# A nanobody against a dephospho-CoA kinase domain-containing protein

A helical arginine stood out in the site, meeting both an aspartate and a tyrosine from the starting nanobody's CDR3. It belonged to the target, a dephospho-CoA kinase domain-containing protein from Chromadorea. All structures and binding changes described here were predicted by a computational model, and none was observed experimentally.

Target sequence: MFLVGLTGGIACGKSTVSKIFRDNGVFVVDADQIARQVVEPGKPAYNQLRTEFGAEYFNDEIDGSLNREKMGNLVFHNVEARKKLNKITHTAIRKEMLWLIIQQFFHGKRFIVLDIPLLFEGGLNRFVQKIVVVSCDSDTQLERLCQRDGLSKEQAEARISSQLPNEYKVKRATYIIDNQGSVEETREQVHQIVSMLNSSWIPYVLRTGLLMCLVVAGYCLWGFFR

Starting nanobody: QVQLVESGGGVVQPGRSLRLSCAASGFLEYLLYMGWYRQAPGKQRELVARIYVQTGYINYADSVKGRFTISRDNSKNTMYLQMNSLKPEDTAVYYCAALDIPYPLFGFEYWGQGTQVTVSS

Here is the predicted structure of the unmutated complex.
């Protein structure tokens, strides 16, 4: 099973591409959503955070959710609190990501998409086999960001400059989706990528090989105990 | 206590060199980038140089390309800016900045207090 990273520059339309992948029946893992979900009430990481930091960092009067403002303020200044938060949350995120990957492997998926906004900036590109980069030109990116977030031109330029350049990402992409044009043009590009990813027999061959190894091992064990 | 501390600023003649240092204290495990910014009197703060930690990619402002060199010592969590062929136009307060993303929903941007660089005859 291939792990396919999905990324793109801010305001280039990655969410549109992600939706089109889902409409094509592709399982898409949203990394930001998982980071929020692992600390929801009732989750193991939530309980660990509650034990380590106490009830004052939770909205018990409302819904019991993590008070992100209080926690953020604490860990911004406090090194030991940062270490505790990092250990608990990253352990939980890795476990959830791995579990989802294992589940999709056993569902027979040929590939899954990992939607990671800072794929390259965080060095996570080395953990995926294929990379899809959503691209648009710099003028379109700036215009869309100003409209979406109500930013001045200078504010939008600052946010764009905080990420790696689109050219850096495009050079390292396996597939590029040009989101400059219509949604239909983007949809066709996604369909072509899905077709190319589904044409590989490598995931099928690897699964068949693993099954045959398990059958041989079982036969040998059965012969041993006869 | 996470802190960025700049050093190496001063007054120099045009054409001379300075080396700025930025020491990061505290726990910055998920550092995305470190960089140098500058602000001249009456102007907006502008990027001078930035290094992305995971990729090693370096971005320079056009006004300093070929004259300034950014580098980083991972073992000491210290960043340097070598400033050669200094011009009066380089006179500004130079700030060290870092972006750390320890938890994907918490992006922490840290700034130093600044160090003055003055280039005058």
């Amino acid at each position: 099973m291939f792990l396919v990273g999905l990324t793109g520059g801010i305001a280039c339309g990655k969410s549109t591409v992600s939706k089109i992948f889902r409409d094509n029946g592709v399982f898409v893992v949203d990394a930001d959503q998982i980071a929020r979900q692992v600390v929801e009430p009732g989750k193991p990481a939530y309980n660990q955070l509650r034990t380590e930091f106490g009830a004052e960092y939770f909205n018990d009067e409302i819904d019991g959710s993590l008070n992100r403002e209080k926690m953020g303020n604490l860990v911004f200044h406090n090194v030991e609190a940062r270490k505790k938060l990092n250990k608990i949350t990253h352990t939980a995120i890795r476990k959830e990501m791995l579990w989802l990957i294992i589940q999709q492997f056993f569902h027979g998926k040929r590939f899954i998409v990992l939607d990671i906004p800072l794929l390259f900036e965080g060095g996570l590109n080395r953990f995926v086999q294929k990379i899809v980069v959503v691209s648009c030109d710099s003028d379109t990116q700036l215009e869309r960001l100003c409209q979406r977030d109500g930013l001045s031109k200078e504010q939008a330029e600052a946010r764009i400059s905080s990420q790696l350049p689109n050219e850096y990402k495009v050079k390292r992409a396996t597939y590029i989706i040009d989101n400059q044009g219509s949604v239909e043009e983007t949809r066709e590009q996604v369909h072509q990528i899905v077709s190319m990813l589904n044409s590989s027999w490598i995931p099928y061959v690897l699964r068949t090989g693993l099954l045959m190894c398990l059958v041989v091992a079982g036969y040998c064990l059965w012969g041993f105990f006869r | 206590q996470v802190q960025l501390v700049e050093s190496g600023g001063g007054v120099v003649q045009p054409g001379r060199s300075l080396r700025l240092s930025c020491a990061a204290s505290g726990f910055l495990e998920y550092l995305l980038y470190m960089g140098w910014y500058r602000q001249a009197p009456g102007k907006q703060r502008e990027l001078v140089a930035r290094i992305y930690v995971q990729t090693g990619y370096i971005n320079y402002a056009d006004s300093v390309k070929g004259r300034f060199t950014i580098s980083r010592d991972n073992s000491k969590n210290t960043m340097y800016l070598q400033m050669n062929s200094l011009k009066p136009e380089d006179t500004a307060v130079y700030y060290c900045a870092a972006l750390d993303i320890p938890y994907p929903l918490f992006g922490f941007e840290y700034w130093g207090q600044g160090t003055q660089v003055t280039v005058s005859s």

Numbering runs sequentially along each chain and follows no antibody scheme. Each step edited the baseline, meaning the best binder up to that point.

## Step 1: Y30Q/T55F

Binder Y30, in CDR1, lay against target N86 and H90, while T55, in CDR2, touched target Y168. With glutamine and phenylalanine in their places, the nanobody was predicted to bind far worse, and both edits were dropped. No reliable pose emerged. Losing the ring at 30, crowding at 55, or both may have been responsible.

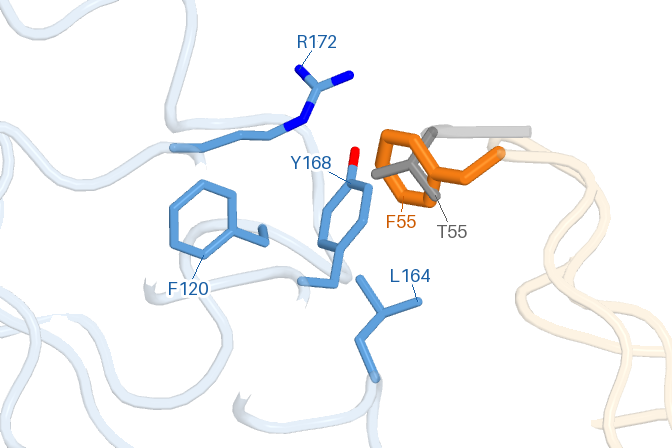
T55F beside target F120, L164 and Y168, with the old side chain in gray, the new one in orange and target residues in blue. Dashes in these pictures mark polar contacts in a single prediction; a bond that most other predictions lack is treated as absent in the text.

## Step 2: F27Q

Glutamine replaced the CDR1 phenylalanine that rested on target K83. The variant was predicted to bind worse and was set aside. Its placement was uncertain, but a polar amide plausibly made a poorer partner for the lysine's hydrocarbon stem.

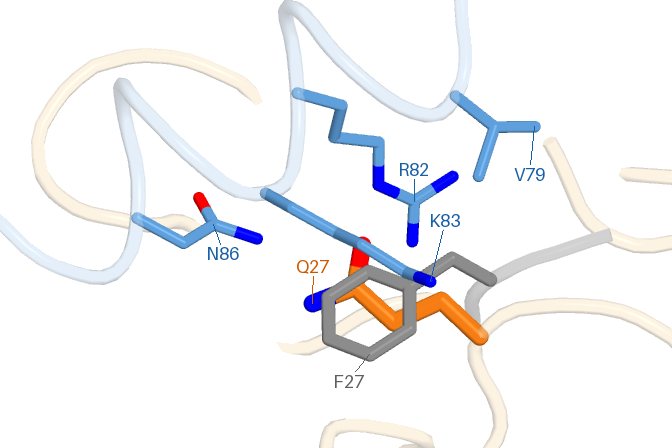
F27Q near target V79, R82, K83 and N86.

## Step 3: R50K/P102K

In CDR2, R50 hydrogen-bonded to the backbone of target S161 and touched S162. In CDR3, the backbone of P102 bonded to target H90. Changing both to lysine gave far worse predicted binding, so the baseline stood. The complex could not be modelled with confidence. Lysine's shorter reach at 50 or the loss of proline's rigidity could have contributed.

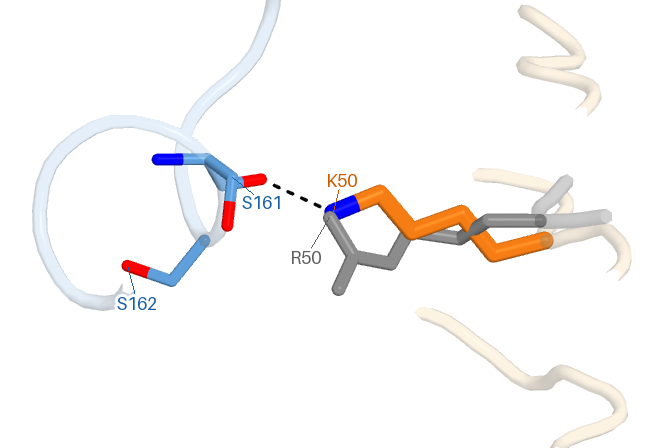
R50K next to target S161 and S162.

## Step 4: Q54S

CDR2 residue Q54, lying over target G122 and G123, was shortened to serine. This design was predicted to bind worse and was not kept. There was no dependable structure to inspect, though serine may have been too small to cover the backbone that these glycines exposed.

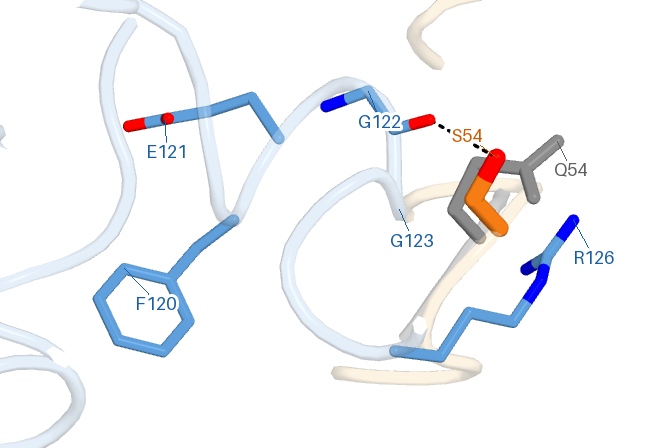
Q54S with target E121, G122, G123 and R126.

## Step 5: L32N

Asparagine took the place of L32, a CDR1 residue in contact with target E121. Predicted binding became far worse, and leucine stayed. The variant had no convincing pose. Because the two side chains are close in size, the added polarity was a likely cause.

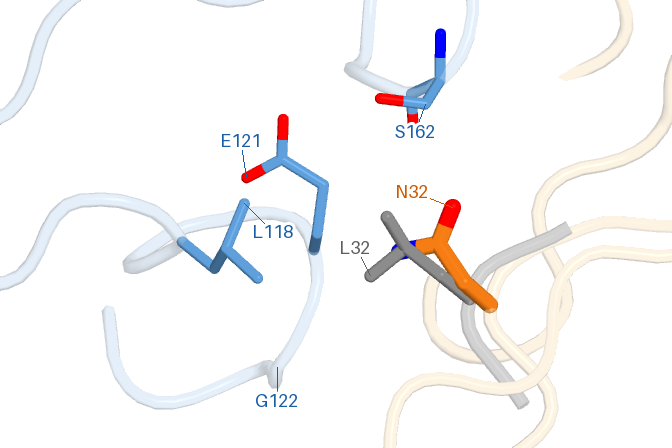
L32N among target L118, E121, G122 and S162.

## Step 6: Y57P

Y57 in CDR2 spread across target L164, P165 and Y168. Its proline variant was predicted to bind far worse and was discarded. New contacts could not be assigned reliably. Proline removed a broad ring from a hydrophobic patch and may also have distorted the binder's backbone.

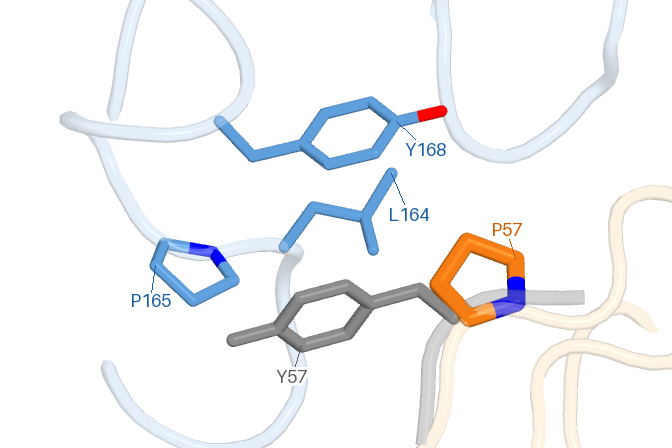
Y57P, with the variant laid onto the earlier design's pose, beside target L164, P165 and Y168.

## Step 7: F27M/Y103F

Binder F27 touched target K83, while Y103 in CDR3 hydrogen-bonded to the backbone of target A35 and nestled against A35, T89 and I93. With methionine and phenylalanine substituted, the design was predicted to bind about as well as before, and the baseline was retained.

M27 kept the K83 contact and bonded through its backbone to target R82, whereas F103 held only I93. Either both edits were tolerated, or a gain at one offset a loss at the other.

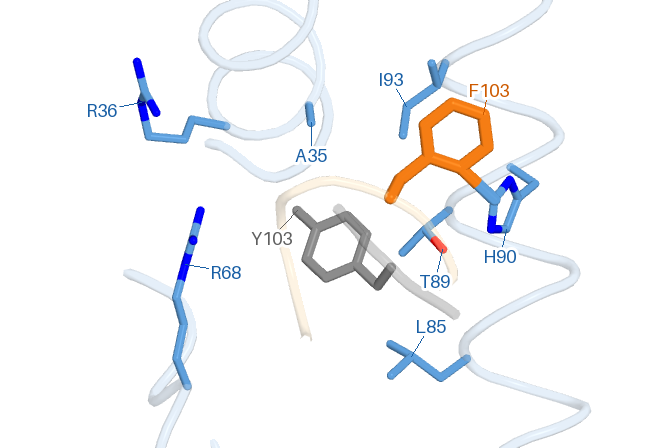
Y103F near target A35, T89, H90 and I93.

## Step 8: Y33Q/P102Y

Y33 in CDR1 only grazed target S162, and binder P102 made its backbone bond to target H90. Glutamine at 33 and tyrosine at 102 were together predicted to bind worse, so neither was adopted. No trustworthy pose resulted. Removing proline may again have loosened CDR3, but an effect of Y33Q could not be excluded.

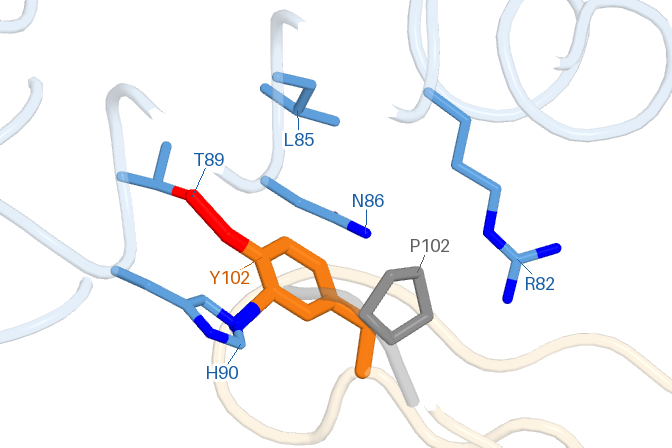
P102Y beside target L85, N86, T89 and H90.

## Step 9: Y30F/T55V

These edits removed the hydroxyl from binder Y30, next to target N86 and H90, and exchanged that of T55, next to target Y168, for a methyl group. The result was predicted to bind better and became the baseline.

F30 stayed on H90, and V55 reached target L164 as well as Y168. Nearby, binder Q54 traded its contact with target G123 for one with E121. Set against step 1, this suggested a preference for a ring at 30, a compact nonpolar group at 55, or both.

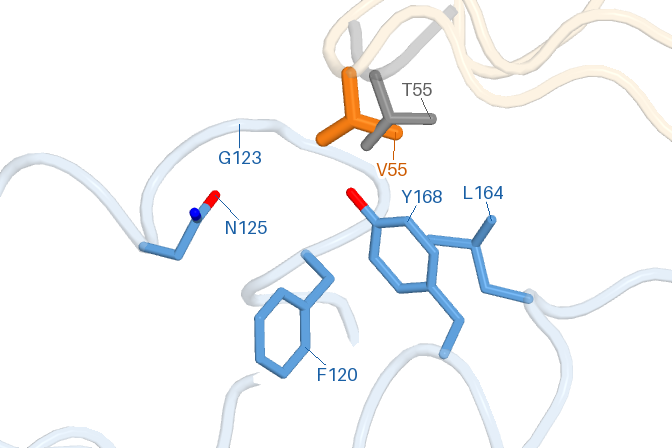
T55V with target F120, L164 and Y168.

## Step 10: Y52W/L105D

In this baseline, CDR2 residue Y52 hydrogen-bonded to the target backbone at S161 and Q163 and leaned on Q163 and L164. L105 in CDR3 lay against target R36 and R68. Introducing tryptophan and aspartate gave better predicted binding, and both were carried forward.

W52 gave up the hydrogen bonds but covered target E121, S162, Q163 and L164. D105 formed a salt bridge with R36, and binder Y103 picked up R68. Broader packing and charge pairing were both plausible sources of the gain.

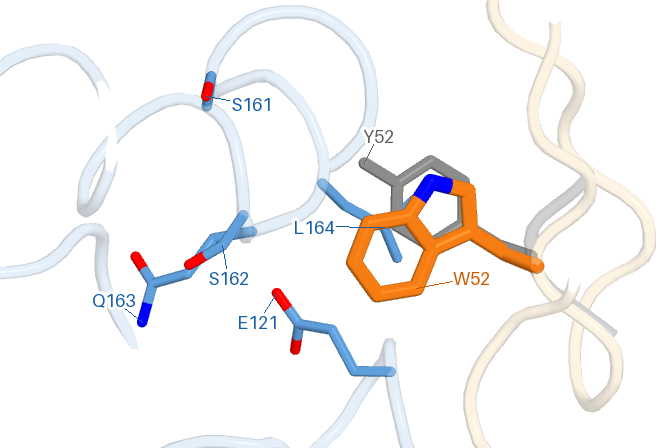
Y52W against target E121, S162, Q163 and L164.

## Step 11: D100G/D105L

The CDR3 aspartates D100 and D105, salt-bridged to target R82 and R36 respectively, became glycine and leucine. The variant was predicted to bind worse, so the aspartates remained.

G100 made no lasting contact, and L105 settled on target R68 and L85. Elsewhere CDR3 gained packing against target V75, R82 and L118, while binder V2, L28 and F30 lost contacts. The new packing apparently did not repay the lost salt bridges.

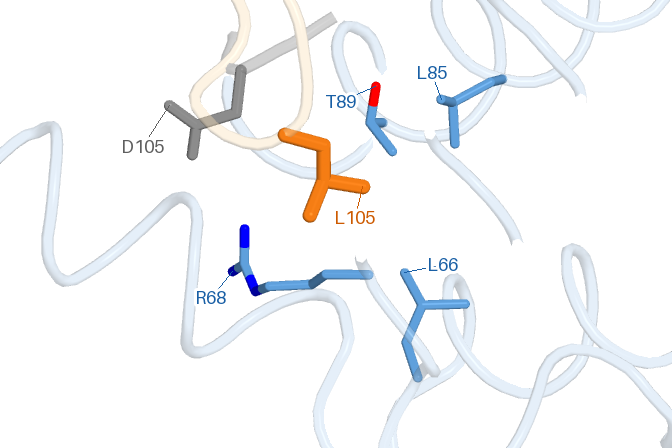
D105L, with the old binder laid onto the new pose, near target L66, R68, L85 and T89.

## Step 12: R50H/D100Q

Histidine replaced binder R50, which bonded to the backbone of target S161, and glutamine replaced D100, the partner of target R82. Far worse binding was predicted, and the pair was rejected. The model offered no firm pose. Histidine may have fallen short of S161, and neutral glutamine could not supply a salt bridge.

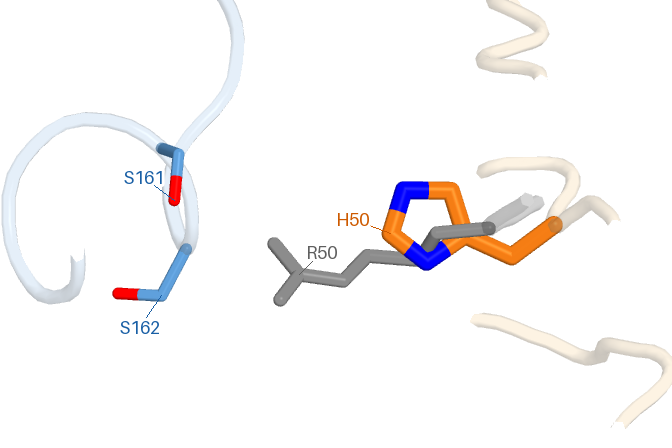
R50H next to target S161 and S162.

## Step 13: Q54N

Binder Q54, now resting on target E121 and G122, was shortened by one methylene. This variant was predicted to bind better and took over as the baseline.

N54 hydrogen-bonded to the backbone of E121, covered G122 and G123, and bonded through its own backbone to target R126. More distant contacts shifted too, with binder F27 replacing L28 on target K83 and binder P104 exchanging target I93 for D32. Given serine's result on the earlier baseline, a short amide seemed to matter more than smallness alone.

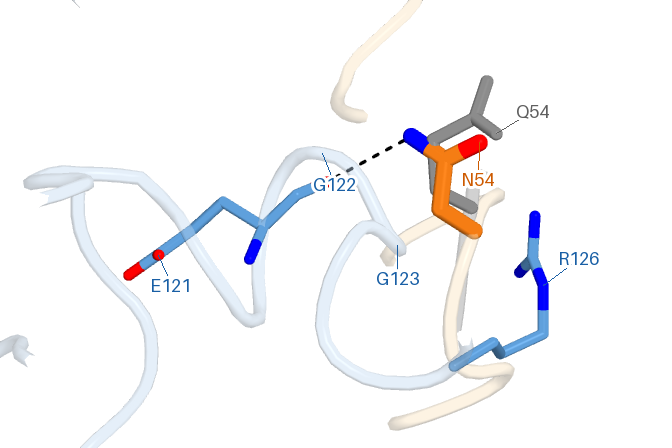
Q54N with target E121, G122, G123 and R126.

## Step 14: L32I

Binder L32, still against target E121, was exchanged for its isomer isoleucine. The model predicted better binding, and the edit was kept. I32 touched the same residue, so the contacts did not explain the gain. Branching nearer the backbone may have improved the fit while preserving the nonpolar character that asparagine lacked.

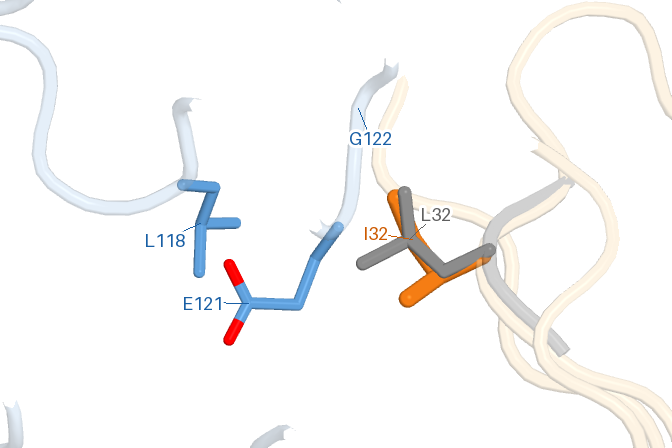
L32I beside target L118, E121 and G122.

## Step 15: R50T/P104Y

Binder R50 still bonded to the backbone of target S161, and P104 in CDR3 sat on target D32 and A35. With threonine and tyrosine there, the nanobody was predicted to bind far worse, leaving the baseline unchanged.

T50 had no stable hold on the target, and Y104 kept only A35. Binder D105 switched its salt bridge from target R36 to R68. The lost hydrogen bond, a rearranged CDR3, or both probably accounted for the decline.

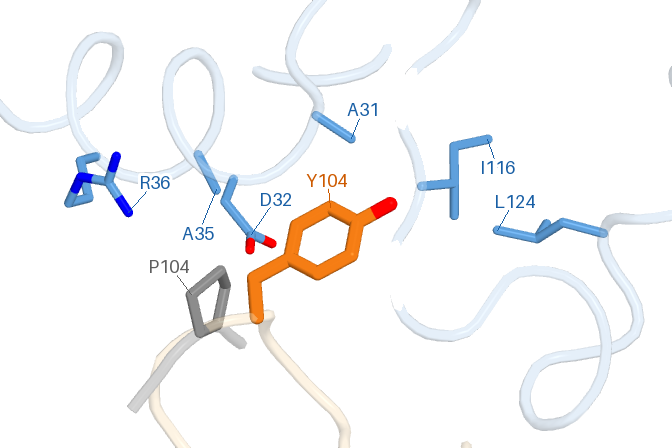
P104Y near target A31, D32, A35 and R36.

## The final design: Y30F/L32I/Y52W/Q54N/T55V/L105D

The best design came from step 14. It was predicted to bind far better than the starting nanobody, although confidence in its modelled interface was only moderate.

Final nanobody: QVQLVESGGGVVQPGRSLRLSCAASGFLEFLIYMGWYRQAPGKQRELVARIWVNVGYINYADSVKGRFTISRDNSKNTMYLQMNSLKPEDTAVYYCAALDIPYPDFGFEYWGQGTQVTVSS

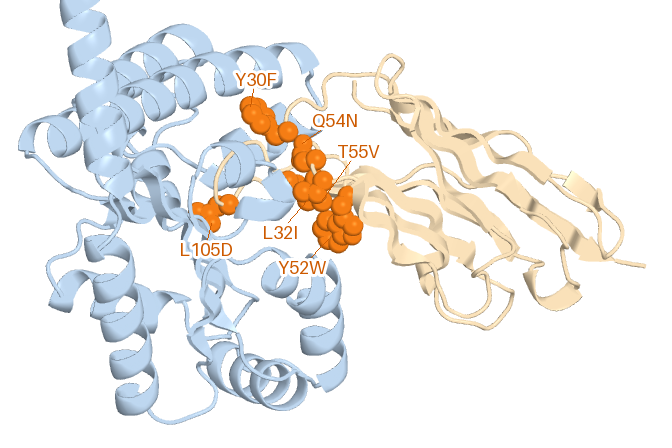
The whole final complex, with the target in pale blue, the binder in pale orange and side chains that differ from the start as orange spheres.

## What the predictions favored

On the target's helices, the predictions favored aspartates at binder positions 100 and 105, facing target R82 and R36. Binder Y103, F106, F108 and Y110 supplied aromatic packing around them, though the last three were never varied. CDR1 did best with nonpolar side chains: phenylalanine or perhaps methionine at 27, phenylalanine at 30 and isoleucine at 32.

Against the target's loops, the favored CDR2 placed W52, compact V55 and Y57 around target L164, with the short amide of N54 bonding to the backbone of target E121.

The predictions argued against polar amides at binder positions 27 and 32, serine at 54 and proline at 57. Every design that replaced binder R50, D100, P102 or P104 was also predicted to bind worse. Those edits always came in pairs, so their separate costs stayed unknown, but the cautious choice was to keep the long arginine, the acid and both CDR3 prolines.